# Reading the interface between a minibinder and a dehydratase

The starting design is a 75-residue minibinder that lays its N-terminal strand alongside a strand of its target and rests two helices on the neighbouring surface. The target is 3-hydroxymyristoyl/3-hydroxydecanoyl-(acyl carrier protein) dehydratase from Paenibacillaceae.

Target sequence: MNWGLIDKVVEWSAGKEAAALQNIGMTSPILDTHFPLKPIWPGVLTMSAVIRLAAGVLESAEGFARKVELSQIANVKWRKYISPGDQLRIDVQVLSLDEAGAVVKGKVSVGNRPVATFGEMTFRFVEGGQANRDRTKMFWQKRGYAGGGEA

Starting binder sequence: EINIKINPDKTAEELVKEFEDLIKNSPPTKEIITKALEIIIQVLIVLLQKGADRKESIRLIGSLFKQYQEFAKQQ

Modelled complex:
Amino acid sequence: MNWGLIDKVVEWSAGKEAAALQNIGMTSPILDTHFPLKPIWPGVLTMSAVIRLAAGVLESAEGFARKVELSQIANVKWRKYISPGDQLRIDVQVLSLDEAGAVVKGKVSVGNRPVATFGEMTFRFVEGGQANRDRTKMFWQKRGYAGGGEA
Amino acid sequence: EINIKINPDKTAEELVKEFEDLIKNSPPTKEIITKALEIIIQVLIVLLQKGADRKESIRLIGSLFKQYQEFAKQQ
């Protein structure tokens, strides 16, 4: 599933933090201009990219053996709208991590301009299985994740 | 500022019904408008986590936002 359309990983520290880029094209659903709540609609769609990156950094801490499920998001703020041609930088930082779950914060920016912040995303680990491990690792490797490159 | 809890036992279909019932049966107060948006975000998260088809999911979320916008305009 291709939600959030993360284009490239630029930083990755398994279980700690990551950053990625998402380019906004002219045909992106995120640019639907028929919505009067214009700043909210693009922000909600980019939320999927933030969640995906946060999940990836957490899952990589165990070599993608388990997956995570989001149980709560606190303190979400949308500050600016997103325009055609924008390159989003998505940053996530793990605030806490234990055997059962984690809390992660996130930020989306264009240049130095904050677009959205996600104060606390609470995840729990759940069983994923072998197919999940291979599929998820390949998803991130295709986007520039260098870990787990066993032949 | 928005805060969302995810009920793992609810489906996207159940959340859509909650959204529709909320905007049908409630006035467009600030509190209800915020609650309606929170339900839309919950639908998005549920669809994302179950690996739902991207095009179908965007169509569904777009439909909910359209209803949300019409509801919020009645204020």

Every structure and every verdict on binding here is a computed prediction, untested by experiment.

Binder residues I2, I4 and I6 form backbone hydrogen bonds with the target strand running from S71 to V76. On the binder's helix 2, I41, L44, I45 and L48 cover a largely nonpolar patch made of target W3, V44, M47, S48, I51 and L70. Its helix 3 reaches from target W3 and L5 to target F35 and W41. Each mutant is made from, and compared with, the best design so far, called the working design.

## The paired strand and the helical face

Q: What happens with I4Y in the binder's strand and F65R in helix 3?

A: The mutant ranks worse. Binder Y4 keeps the backbone bond to target I73 and adds contact with target M47 and V76. Binder F65, however, lies against target F35, W41 and V44, whereas R65 retains only W41. A charge on this nonpolar surface may be costly, though the two replacements are not tested separately.

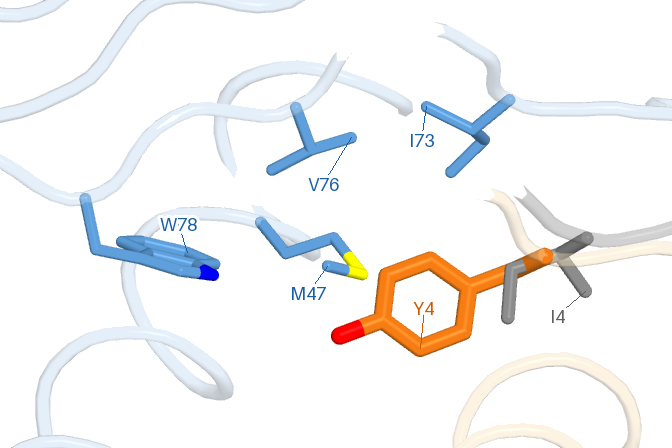
I4Y beside target M47, I73, V76 and W78, with the old side chain in gray, the new one in orange and target residues in blue. These views use one predicted model apiece and draw its polar contacts as dashes; the text counts only contacts that most of the models share.

Q: How does helix 2 respond to L37F with I45M?

A: Predicted affinity decreases. Binder position 37 trades target I40 for W78, while M45 meets target I51 and L70 just as isoleucine does. Despite some gains elsewhere, binder L48 loses target I51, and binder Q49 loses its hydrogen bond to the target L70 backbone. The new shapes may disturb how the helix seats.

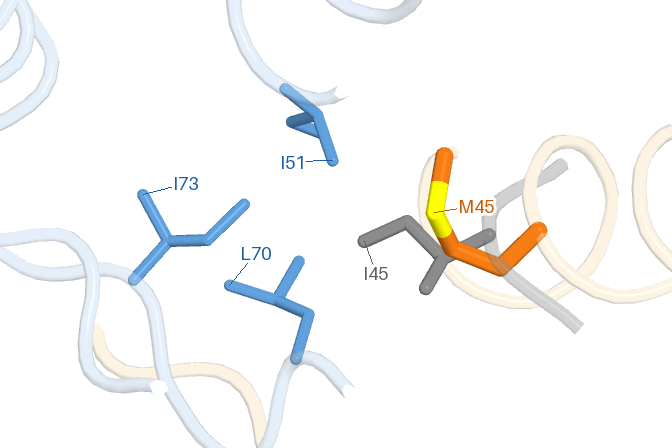
I45M with target I51, L70 and I73.

Q: What do G62T and S63E do in helix 3?

A: The ranking is essentially unchanged, and neither is kept. Binder G62 grazes target F35 and W41, and T62 is similarly tenuous against target I30 and W41. Binder position 63 has no lasting contact as either residue, so little changes at the interface.

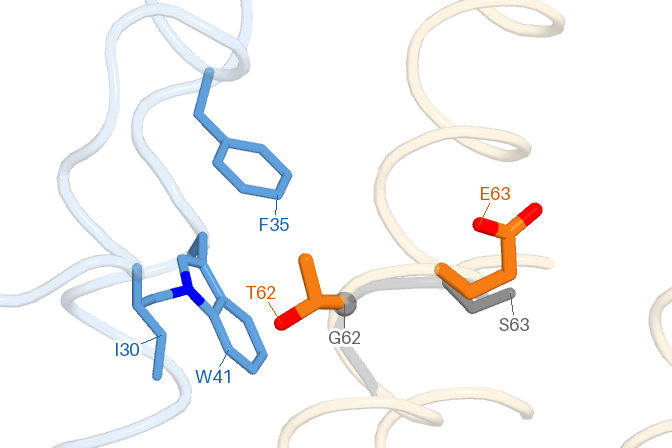
G62T and S63E with target I30, F35 and W41.

Q: What follows from Q49V in helix 2 and A52F in the loop after it?

A: This pair ranks worse. Binder Q49 rests against target E69 and L70 and hydrogen-bonds to the L70 backbone, while the backbone of binder A52 bonds to target W3. Neither new residue holds a consistent contact. Valine's side chain cannot hydrogen-bond, and the added hydrophobic surface apparently finds nothing to cover.

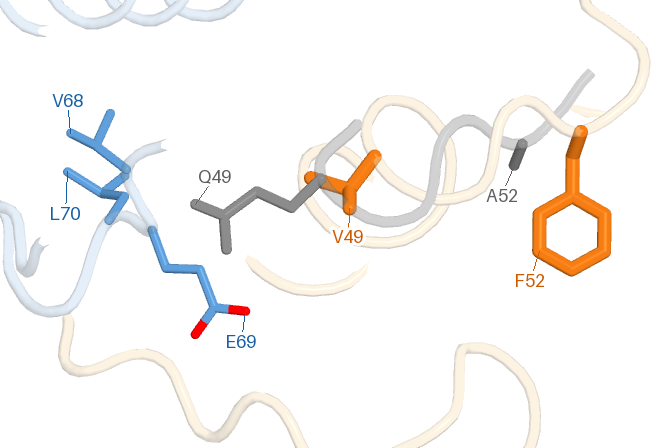
Q49V and A52F with target V68, E69 and L70.

Q: Does L47M, alone in helix 2, make a difference?

A: Predicted affinity holds about level, so leucine stays. Binder L47 only brushes target W3, and methionine has no stable partner. Binder L48 also loses target I51, without evident cost. Position 47 seems peripheral.

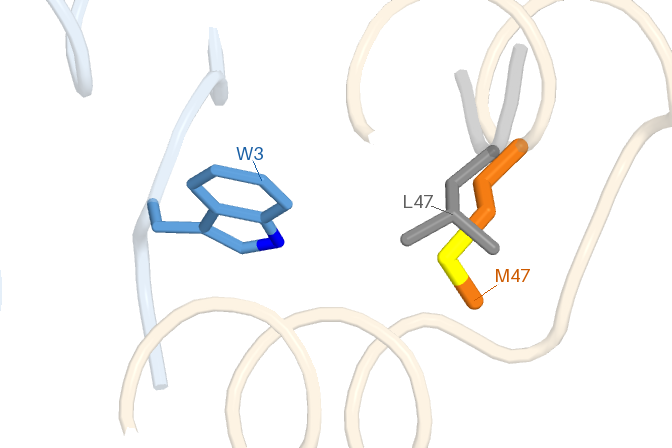
L47M with target W3.

Q: How does helix 2 fare with I41W and I45M?

A: It ranks worse than the working design. Binder I41 touches target M47, and tryptophan extends this to target G43, V44 and W78. Binder M45 adds target M47 to I51 and L70, while binder L48 loses I51. The wider contacts do not explain the result, although crowding is possible. Both mutants containing I45M rank worse, but neither isolates it.

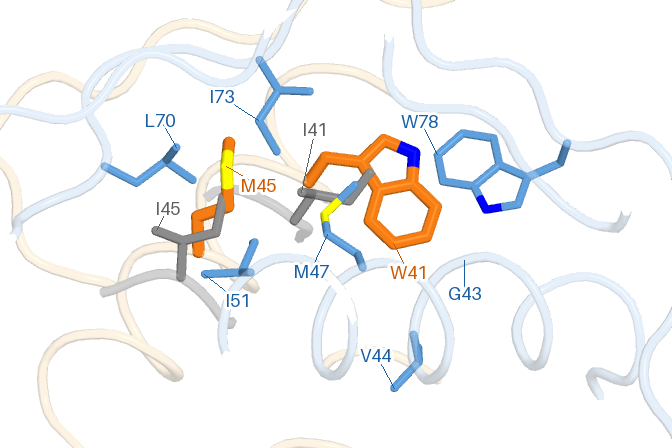
I41W and I45M with target G43, V44, M47, I51, L70, I73 and W78.

## The N-terminal segment and the start of helix 3

Q: What is the effect of E1I and P8I, at either end of the binder's strand?

A: Predicted affinity decreases. Binder position 1 moves from target N75 to K77. Position 8 remains marginal, skimming target R124 as proline and target E69 and R124 as isoleucine. These polar surroundings may suit nonpolar replacements poorly, and losing proline could also loosen the loop.

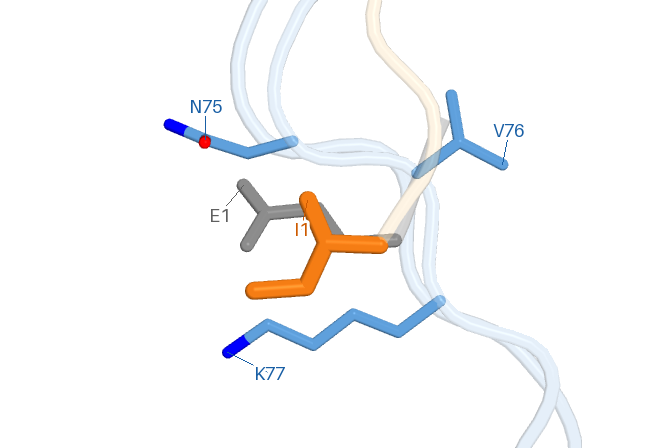
E1I with target N75, V76 and K77.

Q: Where do I2D in the strand and R54K in helix 3 leave the design?

A: It ranks about the same, and the pair is set aside. Binder D2 gives up isoleucine's backbone bonds to target N75 and V76 and its contact with target W78, and binder N3 loses its bond to N75. Binder K54 meets target W3 and L5 as arginine does, with the same charge. The contacts leave it unclear why the strand's losses cost so little.

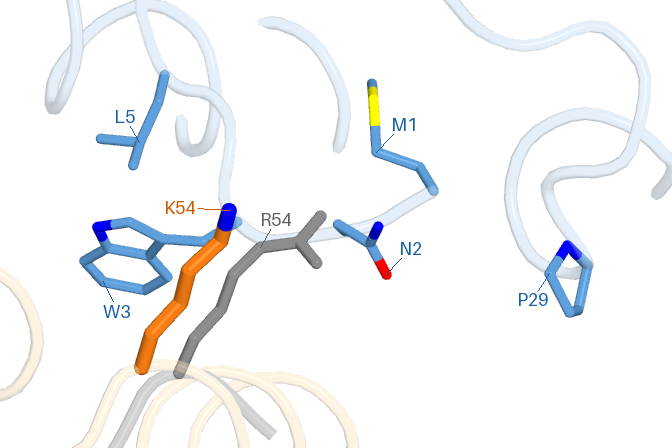
R54K with target M1, N2, W3, L5 and P29.

Q: What about R54E on its own?

A: Predicted affinity increases, and R54E joins the working design. Binder R54 lies against target W3 and L5. Glutamate lets go of L5, stays against W3 and gains a hydrogen bond to its backbone. A carboxylate can accept a bond from a backbone NH, which arginine and lysine side chains cannot, a plausible reason for the gain.

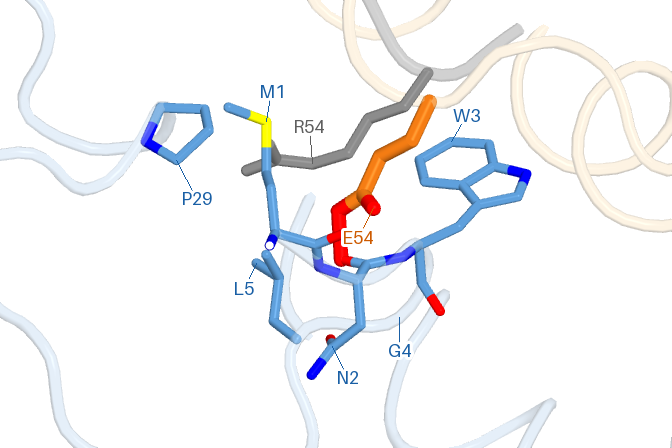
R54E with target M1, N2, W3, G4, L5 and P29.

Q: What comes of I4V in the strand with K55E in helix 3?

A: There is no appreciable change in rank, and the working design stands. Binder V4 preserves the backbone bond to target I73, which needs no particular side chain. Binder position 55 does not engage the target consistently with either charge.

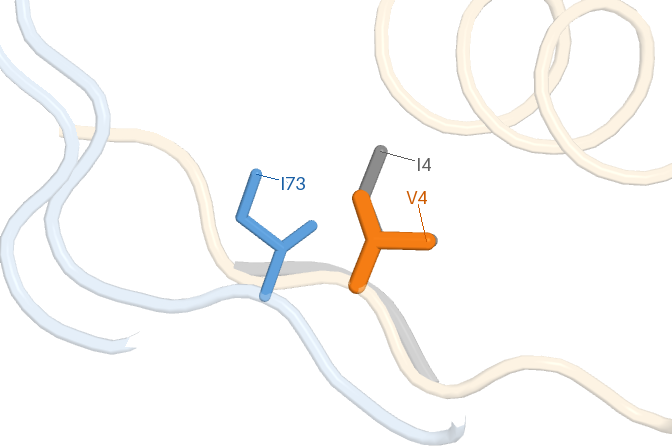
I4V with target I73.

Q: And if K55E is paired with E1S at the N-terminus?

A: The mutant ranks better, and both replacements are carried forward. Binder S1 keeps glutamate's contact with target N75 and adds target K77, while binder E55 still has no regular partner. A small polar residue may fit this end of the strand well. That points toward serine, but E1S is never tested alone.

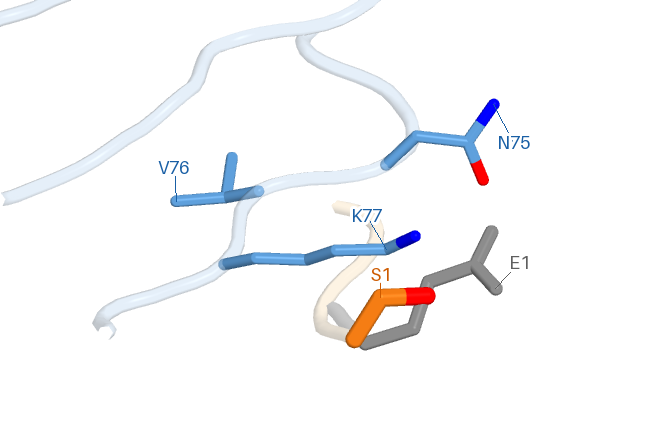
E1S with target N75, V76 and K77.

## The strand, the central patch and its rims

Q: What results from I2R in the strand and L44R in helix 2?

A: Predicted affinity decreases, and the binder shifts on the target. Binder R2 keeps the backbone bonds to target N75 and V76 but loses target W78. Binder L44 contacts target W3 and V44; arginine keeps V44 and hydrogen-bonds to target S48, but comes near the positive charge of target R52. The strand gains some contacts, while binder L47 and L48 leave target W3. Repulsion and a charge in the nonpolar patch are likely costs, though either replacement could contribute.

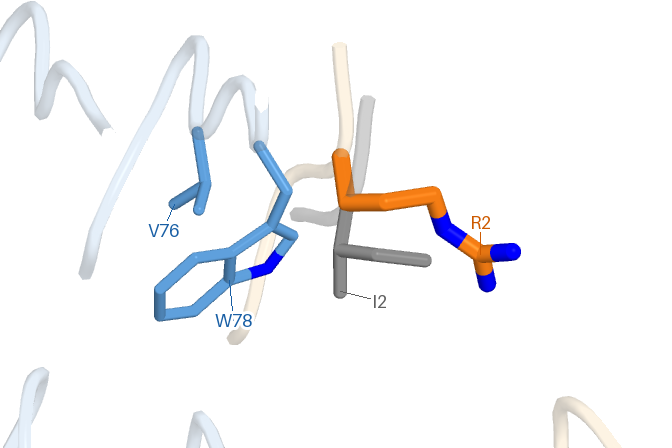
I2R with target V76 and W78.

Q: How does I4V perform alongside F65L in helix 3?

A: This combination ranks better and becomes the working design. Binder V4 again preserves the bond to target I73. Binder F65, by now against target I40, W41 and V44, gives way to a leucine against target P42. Binder L44 gains target M47 and binder I45 gains target I73, while other contacts lapse, including binder I2 with target W78. The smaller nonpolar residues may let the binder settle differently. I4V's earlier neutral showing hints at leucine's role without proving it.

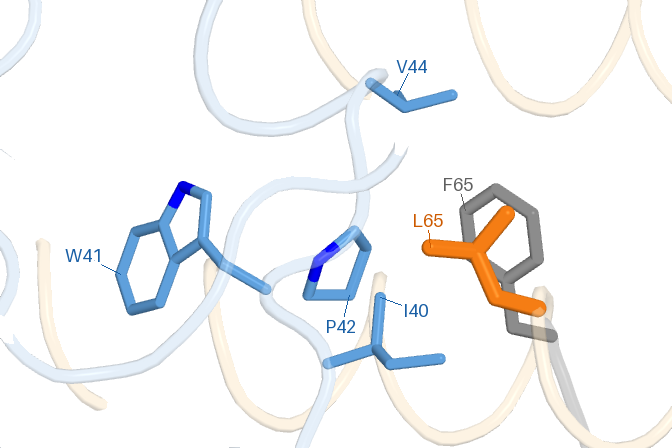
F65L with target I40, W41, P42 and V44.

Q: What happens with Q49N in helix 2 and G62I in helix 3?

A: Predicted affinity increases, and both are adopted. Binder N49 retains glutamine's contact with target E69 and its bond to the target L70 backbone, and adds a bond from its own backbone to target K67. Binder G62, which at this stage has a backbone bond to target H34, becomes an isoleucine nestled against target H34 and F35. Binder I45 loses target I51 and I73, and binder A52 loses its bond to target W3. The shorter amide, the new nonpolar contact or both may outweigh those losses.

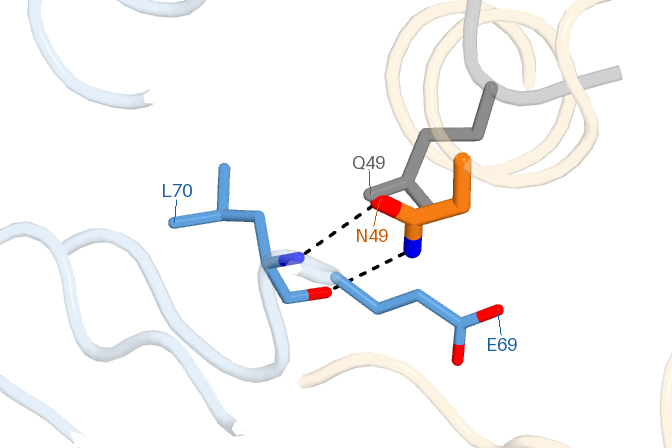
Q49N with target E69 and L70.

Q: What do I2L in the strand and Q42R in helix 2 bring?

A: The mutant roughly ties with the working design and is not retained. Binder L2 keeps the backbone bonds to target N75 and V76 and adds packing against target V76 and W78, with no apparent benefit. Binder position 42 lacks a persistent contact before and after.

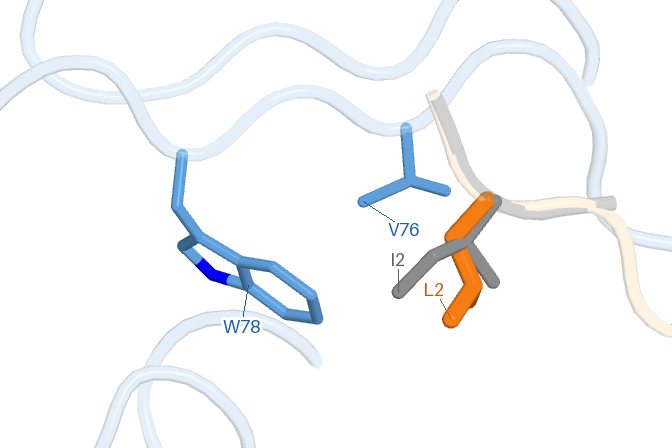
I2L with target V76 and W78.

Q: How does the design take I6L in the strand with L48P in helix 2?

A: It ranks worse. Binder L6 reproduces isoleucine's backbone bond and contact with target S71. Binder L48 sits against target W3, S48 and I51, and proline loses all of them. Proline also lacks the backbone NH that a helix uses for hydrogen bonding, making it the likelier cause.

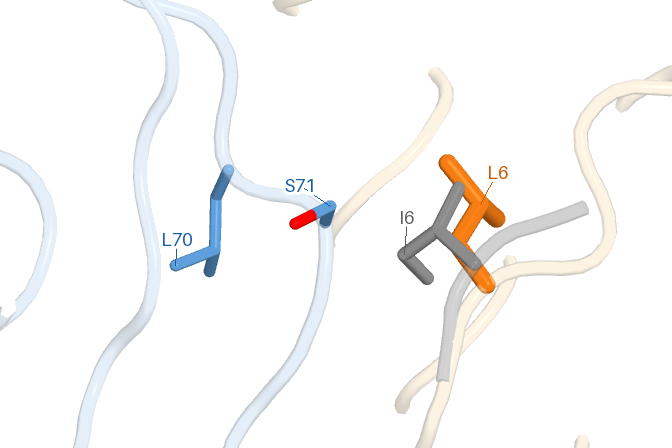
I6L with target L70 and S71.

## The whole interface

The best design carries E1S, I4V, Q49N, R54E, K55E, G62I and F65L. It ranks far better than the start, and its interface is predicted with confidence.

Final binder sequence: SINVKINPDKTAEELVKEFEDLIKNSPPTKEIITKALEIIIQVLIVLLNKGADEEESIRLIISLLKQYQEFAKQQ

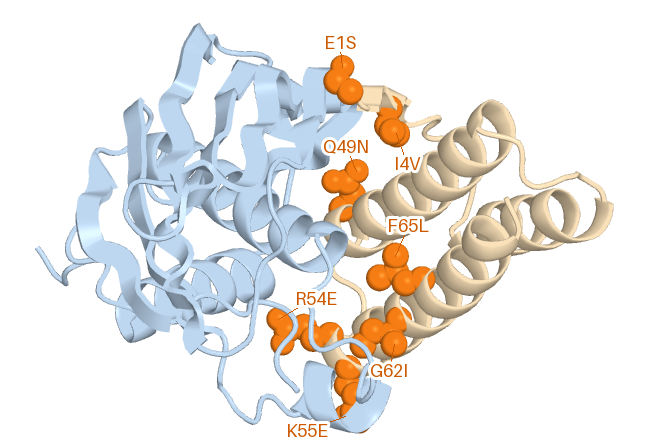
The final complex, with the target in pale blue, the binder in pale orange and side chains that differ from the start as orange spheres.

Some contacts vary between models. In this one, binder E54 touches target W3 without the earlier hydrogen bond, binder L65 meets target V44, and binder K66 bonds to the backbone of target H34.

The predictions favor a binder strand paired with target S71 to V76 through the backbone at positions 2, 4 and 6. Side chains at 2 and 4 have some latitude, and a small polar residue suits position 1. On helix 2, they favor the original leucines and isoleucines at 41, 44, 45 and 48, covering target W3, V44, M47, I51 and L70, with an amide at 49 to reach the target backbone. On helix 3, they favor glutamate at 54 beside target W3, the only gain traced to a single replacement, and medium-sized aliphatic residues at 62 and 65, near target H34, F35 and V44.

The choices to avoid, all inferred from paired replacements, are arginine at binder positions 44 or 65, proline at 48, larger aromatics at 37 or 41 together with methionine at 45, and hydrophobic replacements at 1 and 8 or at 49 and 52. Extra contacts alone do not reliably raise predicted affinity against this target.